Target, a DUF3574 domain-containing protein from Alphaproteobacteria: MTTAGTSSSRPIRAWRGRFLTLLALLGGLATQPGLAWATDTALPTPPAQCMGLQAEPQLEITLMFGMRRPNDGRRINRHEWNAFMREVVTPRFPAGLTVLRGDGQWQNRTSGQIGREPSRIVWIVTPPAPDLQTRLETIRQTYRTRFAQQSVGLVVTASCAAF

Starting binder, a 114-residue nanobody: QVQLVESGGGLVQVGGSLRLSCVVSGSVSSLGLIGWYRQAPGKRREMVADININGDAAYAGSVKGRFTISRDNAKKTSYLQMNNVKPEDTGVYYCRLLDKGSYWGQGTQVTVSS

The two are predicted to dock like this:
Amino acid sequence: MTTAGTSSSRPIRAWRGRFLTLLALLGGLATQPGLAWATDTALPTPPAQCMGLQAEPQLEITLMFGMRRPNDGRRINRHEWNAFMREVVTPRFPAGLTVLRGDGQWQNRTSGQIGREPSRIVWIVTPPAPDLQTRLETIRQTYRTRFAQQSVGLVVTASCAAF
Amino acid sequence: QVQLVESGGGLVQVGGSLRLSCVVSGSVSSLGLIGWYRQAPGKRREMVADININGDAAYAGSVKGRFTISRDNAKKTSYLQMNNVKPEDTGVYYCRLLDKGSYWGQGTQVTVSS
Repeated sequence: MTTAGTSSSRPIRAWRGRFLTLLALLGGLATQPGLAWATDTALPTPPAQCMGLQAEPQLEITLMFGMRRPNDGRRINRHEWNAFMREVVTPRFPAGLTVLRGDGQWQNRTSGQIGREPSRIVWIVTPPAPDLQTRLETIRQTYRTRFAQQSVGLVVTASCAAF
Repeated sequence: QVQLVESGGGLVQVGGSLRLSCVVSGSVSSLGLIGWYRQAPGKRREMVADININGDAAYAGSVKGRFTISRDNAKKTSYLQMNNVKPEDTGVYYCRLLDKGSYWGQGTQVTVSS
């Protein structure tokens, strides 16, 4: 038992355990203000110089979704994706968005092998809003739960946009 | 097998209140995003409100300030409190769970009489 549990294989979480020297996570654990999105104002401030471009300060949001389930490699099919868009994403961003198809590539940190999977990118340009962080987190949480994903990528950039 | 059962529908006068309940039974992994939808005669089904795992709610503009969604994860239940109801709130109200699977209830009728 002992050896099996302590082998280097499992612990991708290990930090909680020993060996942890690692235990207290070295105390570093509680010190992740940037990770927690602790305030409504964590999102970047759009640039103020947009007037010269006849544009408004807005946020450019990119959400990145993997299209394979990690357990068995089965693809998230078009009906499932369309339902997720219709029921979760579109109601939170009804003013507009663009969905792009992509081919994602990922290096496994342990094996060094390159994995590839279909992906979807949801691209949104929108004014800042107090509920924006909650809307984005709901989308990401729901996708992760529905399709057993470990993460949904998110990039937020301050921008000048005109429509 | 996951089942959702709505209750609490019925006849309510304009300006009145009604509370709908949705009980989730069966094996669910996390009791994920719970939503309430409605369908009025001759119209498409529309989202009314939803509530994520953390209890953060979102509302359609037509009901914001009048309806409140909540959830009780221990009882596997969601509630939709409908206050100051209007004739346009008439319809069949459906509960939905978006968890590992996507599940719908069979609906409960709400009729707002003037």

The site is a helical surface made up of target residues E87, V88, P91, R92, T134, T138, Q141, T142, T145 and R146. Numbering is sequential along each chain, with no antibody scheme. All structures here are computed, and each mutation's effect is inferred from the modelled interface rather than measured.

At the start, the binder's L33 in CDR1 packs against target V88 and T142, and framework M47 rests on P91. In CDR2, D50 forms a salt bridge with R92, N52 hydrogen bonds to T138, and D56 lies against T134. In CDR3, R96 pairs with E87, L98 packs against T142, and K100 makes a backbone hydrogen bond to R146. Mutations are always in the binder, and the contact partners named are always in the target.

The first step is S30R, I53R, G101P and S102T, after which the binder is predicted to show a large loss in affinity relative to the start. The original residues only graze the target: S30 at T145, I53 at Q141 and T145, and G101 and S102 at R146. The variant has no reliable pose. Two new arginines near R146 could be repelled, and proline could distort CDR3, but these effects can't be separated.

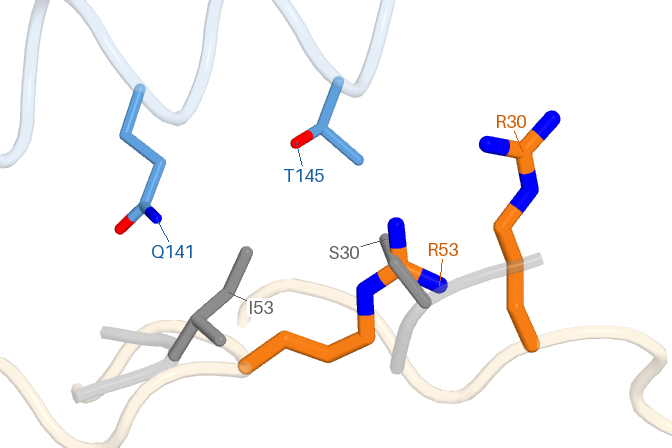
I53R and S30R near target Q141 and T145, with old side chains in gray, new ones in orange and target residues in blue. Throughout, dashed lines are the polar contacts of just the one model drawn; only those that persist from model to model count as bonds in the text.

Next, N52V, N54D, D99E and K100T together sharply reduce predicted affinity, so the starting design stays. N54 and D99 have only marginal contacts, whereas N52 and K100 hydrogen bond to T138 and R146. Valine can't replace asparagine's side-chain hydrogen bond, which makes N52V a reasonable suspect, though the model gives no dependable complex to check.

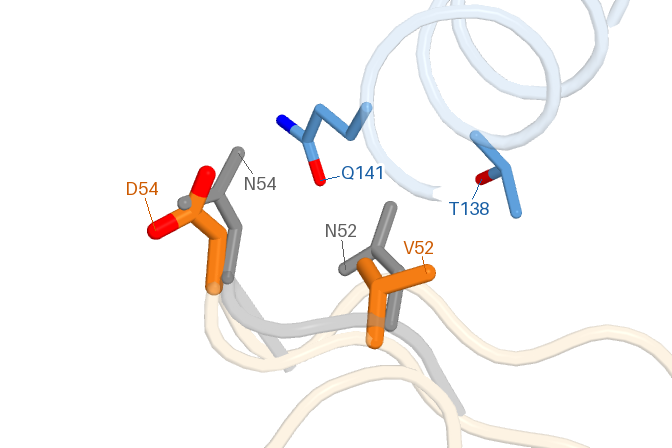
N52V and N54D overlaid on the earlier pose, with target T138 and Q141.

A58S, on its own, makes predicted binding stronger and becomes the best design so far. In CDR2, A58 just brushes R92, while serine brushes both R92 and T134. Over in CDR3, D99 now packs against T145. A small hydroxyl plausibly suits this polar edge, but such light contacts don't fully explain the gain.

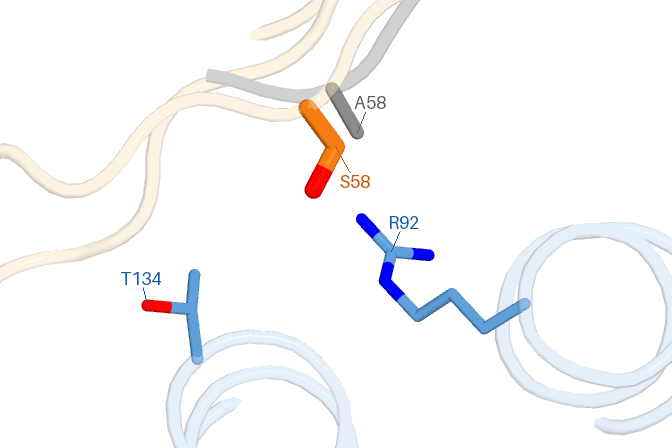
A58S beside target R92 and T134.

For the binder carrying L33I and D99G, modelled association is strongly disfavored relative to the best design so far. In the parent, L33 packs against T138 and T142, and D99 against T145. The variant can't be placed with confidence. Isoleucine branches closer to the backbone than leucine and may fit differently, while glycine removes a side chain and may loosen CDR3.

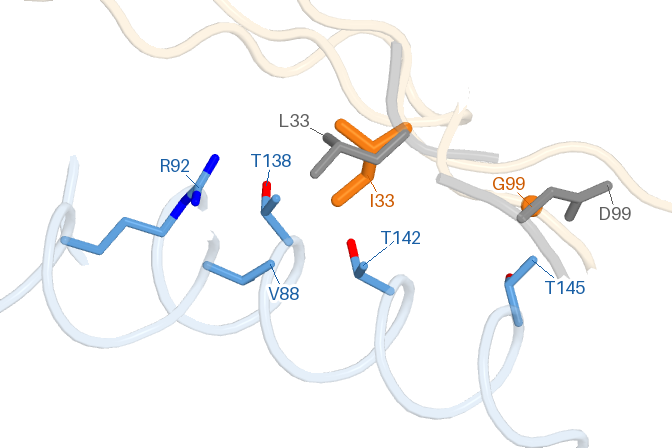
L33I and D99G on the earlier pose, with target V88, R92, T138, T142 and T145.

After D50Q, I53N, N54G and D56E, the binder is expected to lose much of its affinity. This step rewrites CDR2, where D50 pairs with R92, I53 makes a backbone hydrogen bond to Q141, N54 skims E137 and Q141, and D56 rests on T134. No convincing pose remains. Neutral glutamine can't keep the salt bridge, which is one possible cause among four mutations.

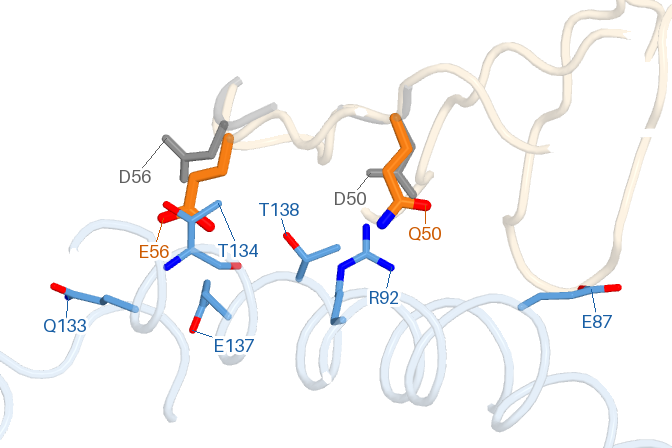
D56E and D50Q on the earlier pose, with target residues including R92, T134 and E137.

The R96Y substitution greatly reduces predicted affinity for the target. Arginine forms a salt bridge with E87, whereas tyrosine finds no consistent contact. The binder shifts, L33 and L98 both come off T142, and I53 loses its backbone hydrogen bond to Q141. Since only one residue changes, this is good evidence that position 96 helps hold the modelled pose, probably through its positive charge.

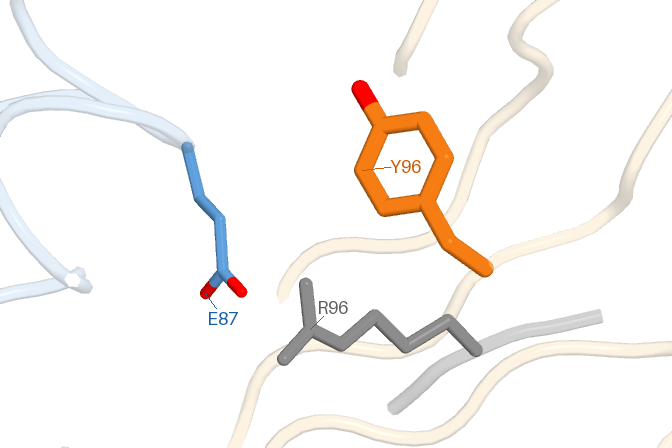
R96Y opposite target E87.

D50E, I53M, D99E and K100N make computed binding much weaker, and the A58S design stays. The original residues supply the R92 salt bridge, packing against T145, and backbone hydrogen bonds to Q141 and R146. None can be followed in the variant, whose placement is uncertain. Glutamate keeps the charge at 50 but may reach too far, although the other mutations could equally be responsible.

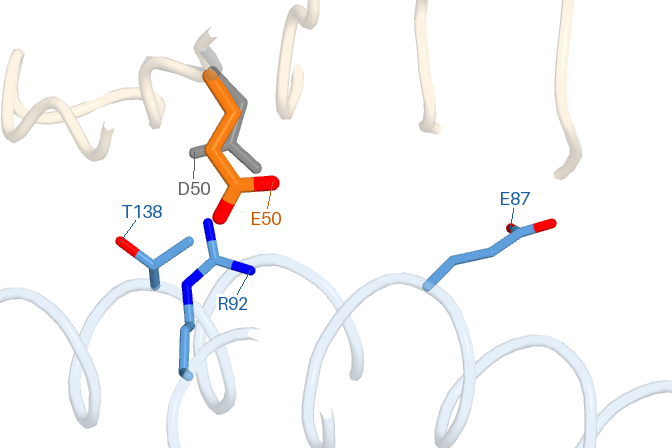
D50E on the earlier pose, with target E87, R92 and T138.

For the binder carrying D56E and K100S, predicted association is favored over the best design so far, and both mutations join A58S. S100 keeps the backbone hydrogen bond to R146, so that bond doesn't need lysine. E56 only brushes T134 and E137, where D56 packed against T134, and D99 loses its packing on T145. The contacts therefore don't explain the gain. Removing a positive charge near R146 may help, but neither mutation is tested alone.

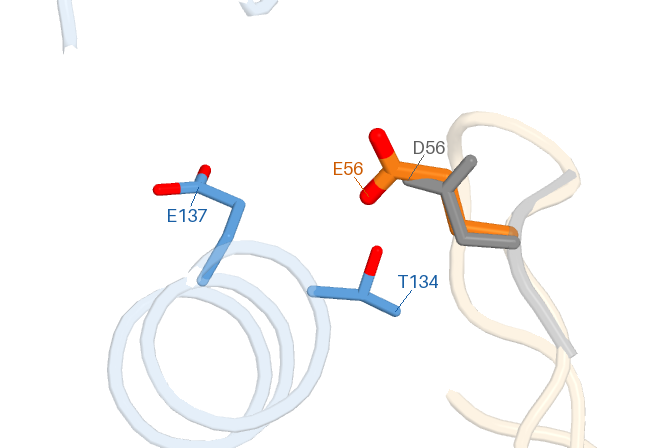
D56E near target T134 and E137.

After N54T, S58R, R96K and S100R, the model predicts a steep drop in affinity. In the parent, N54 and S58 make light contacts, R96 pairs with E87, and S100 bonds to R146 through the backbone. The variant has no trustworthy pose. Lysine preserves the charge at 96, but the new arginines at 58 and 100 would sit near target R92 and R146, so repulsion is plausible.

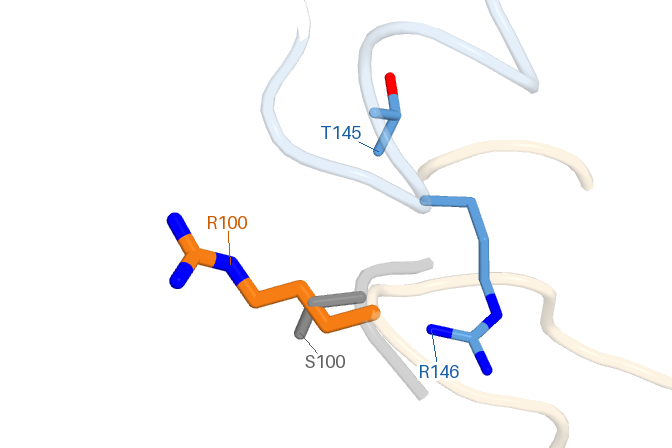
S100R on the earlier pose, with target T145 and R146.

The S30K and D99Y substitutions markedly reduce expected affinity. S30 and D99 both lie at the fringe near T145, with D99 also grazing R146, yet the variant fails to dock convincingly. Added bulk or a more positive charge near R146 might be the cause. A residue with little contact isn't necessarily free to change.

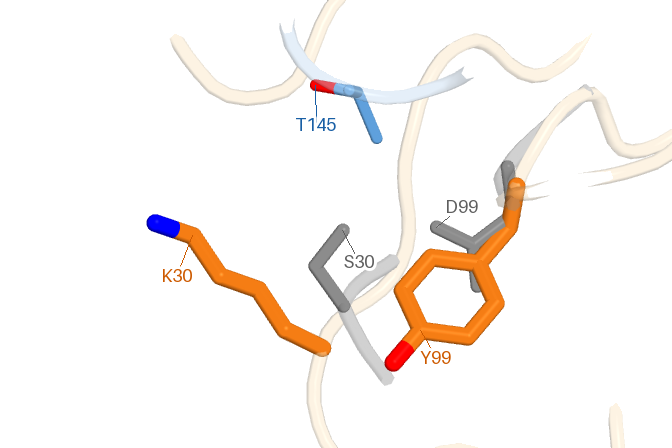
D99Y and S30K on the earlier pose, beside target T145.

S30G, L33Y, L98N and D99L make predicted binding far weaker. S30 and D99 are peripheral, but L33 packs against T138 and T142, and L98 against T142 and R146. The methyl groups of threonine and the hydrocarbon stretch of arginine offer these leucines a nonpolar surface. A large ring at 33 or a polar amide at 98 may suit it poorly, though there is no reliable pose to confirm this.

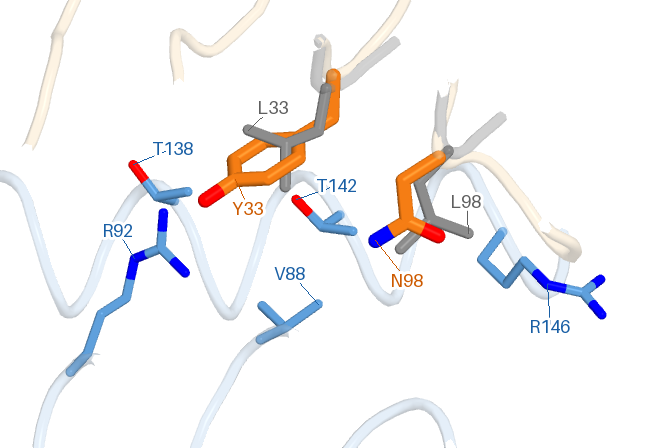
L33Y and L98N on the earlier pose, with target V88, R92, T138, T142 and R146.

For the binder carrying I53P, R96K, L98I and D99A, computed association is favored, and all four go into the best design so far. K96 keeps the packing and salt bridge with E87, and I98 still packs against T142 and R146. A99 makes a backbone-to-backbone hydrogen bond with R146, which D99 only grazed, and L33 picks up packing on V88. In exchange, P53 loses the backbone hydrogen bond to Q141, and N52 no longer packs against that residue. Closer seating of CDR3 and L33 may outweigh those losses, but the credit belongs to the set.

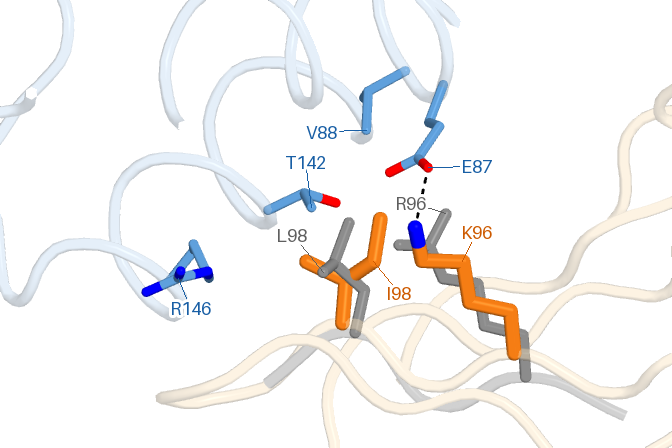
L98I and R96K with target E87, V88, T142 and R146.

After G32L, L33H, K96R and G101L, the binder is predicted to show a large loss in affinity, with no well-defined pose. K96 pairs with E87, but so did arginine earlier, making that reversal a less likely culprit. Histidine puts a polar ring where L33 packs against V88, T138 and T142. The two leucines also add bulk where glycines just skim T145 and R146.

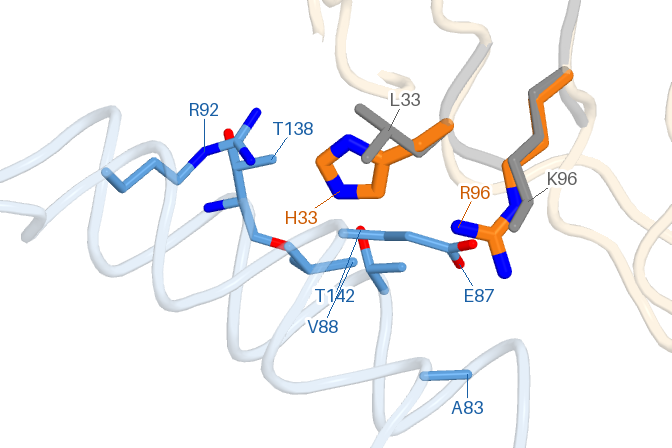
L33H and K96R on the earlier pose, with target residues including E87, V88, T138 and T142.

The I98P and S102D substitutions strongly reduce modelled affinity. I98 packs against T142 and R146, while S102 lightly touches E87 and R146. The variant's position is unresolved. Proline may lose that packing and bend the backbone next to the R146 hydrogen bonds, and aspartate would bring a negative charge near E87.

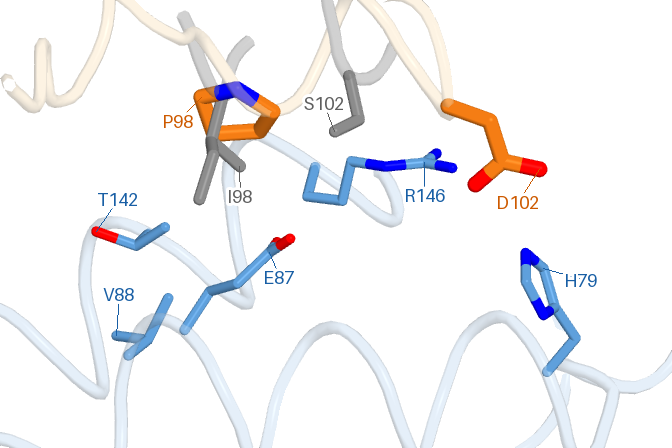
I98P and S102D on the earlier pose, with target residues including E87, T142 and R146.

G32E and L33V make expected binding much weaker, and neither is kept. G32 sits at the edge near T145, and L33 spans V88, T138 and T142. Valine may be too short to cover all three, or glutamate may not fit in place of glycine. Without a credible pose, both explanations stay open.

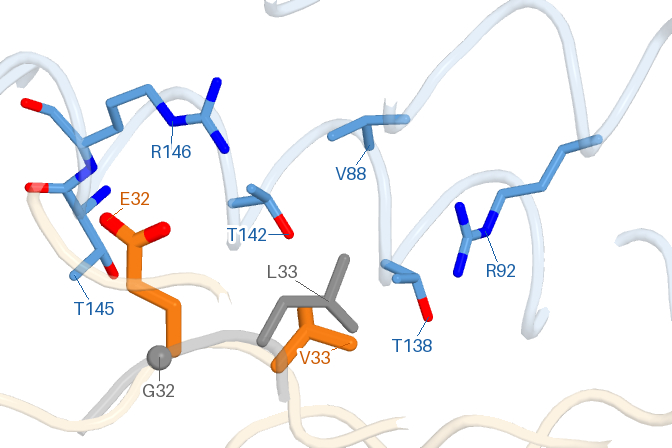
L33V and G32E with target V88, R92, T138, T142, T145 and R146.

The best design overall carries I53P, D56E, A58S, R96K, L98I, D99A and S100 in place of K100. It has a confidently modelled interface and is predicted to bind far better than the start.

Final sequence: QVQLVESGGGLVQVGGSLRLSCVVSGSVSSLGLIGWYRQAPGKRREMVADINPNGEASYAGSVKGRFTISRDNAKKTSYLQMNNVKPEDTGVYYCKLIASGSYWGQGTQVTVSS

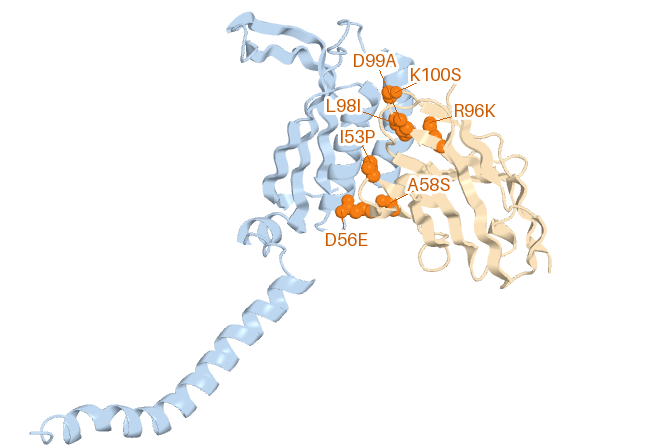
The final complex, with the target in pale blue, the binder in pale orange and side chains that differ from the start as orange spheres.

For this target, the predictions favor a compact nonpolar contact supported by two salt bridges. Binder L33 covers target V88, T138 and T142, and leucine or isoleucine at 98 covers T142 and R146. Position 96 wants a positive side chain, lysine or arginine, opposite E87, and D50 supplies the negative partner for R92. N52 hydrogen bonds to T138, and E56 packs against T134 in the final model. Small residues suit the edges, with serine at 58, and A99 and S100 binding R146 through the backbone.

The clearest thing to avoid is trading the charge at 96 for tyrosine. The predictions also favor leaving L33, D50 and N52 alone, keeping proline and polar residues out of 98, and not adding bulk or positive charge around T145 and R146. Those cautions are less certain because they come from combined mutations, and a losing combination can hide an acceptable change, as D56E and R96K both show.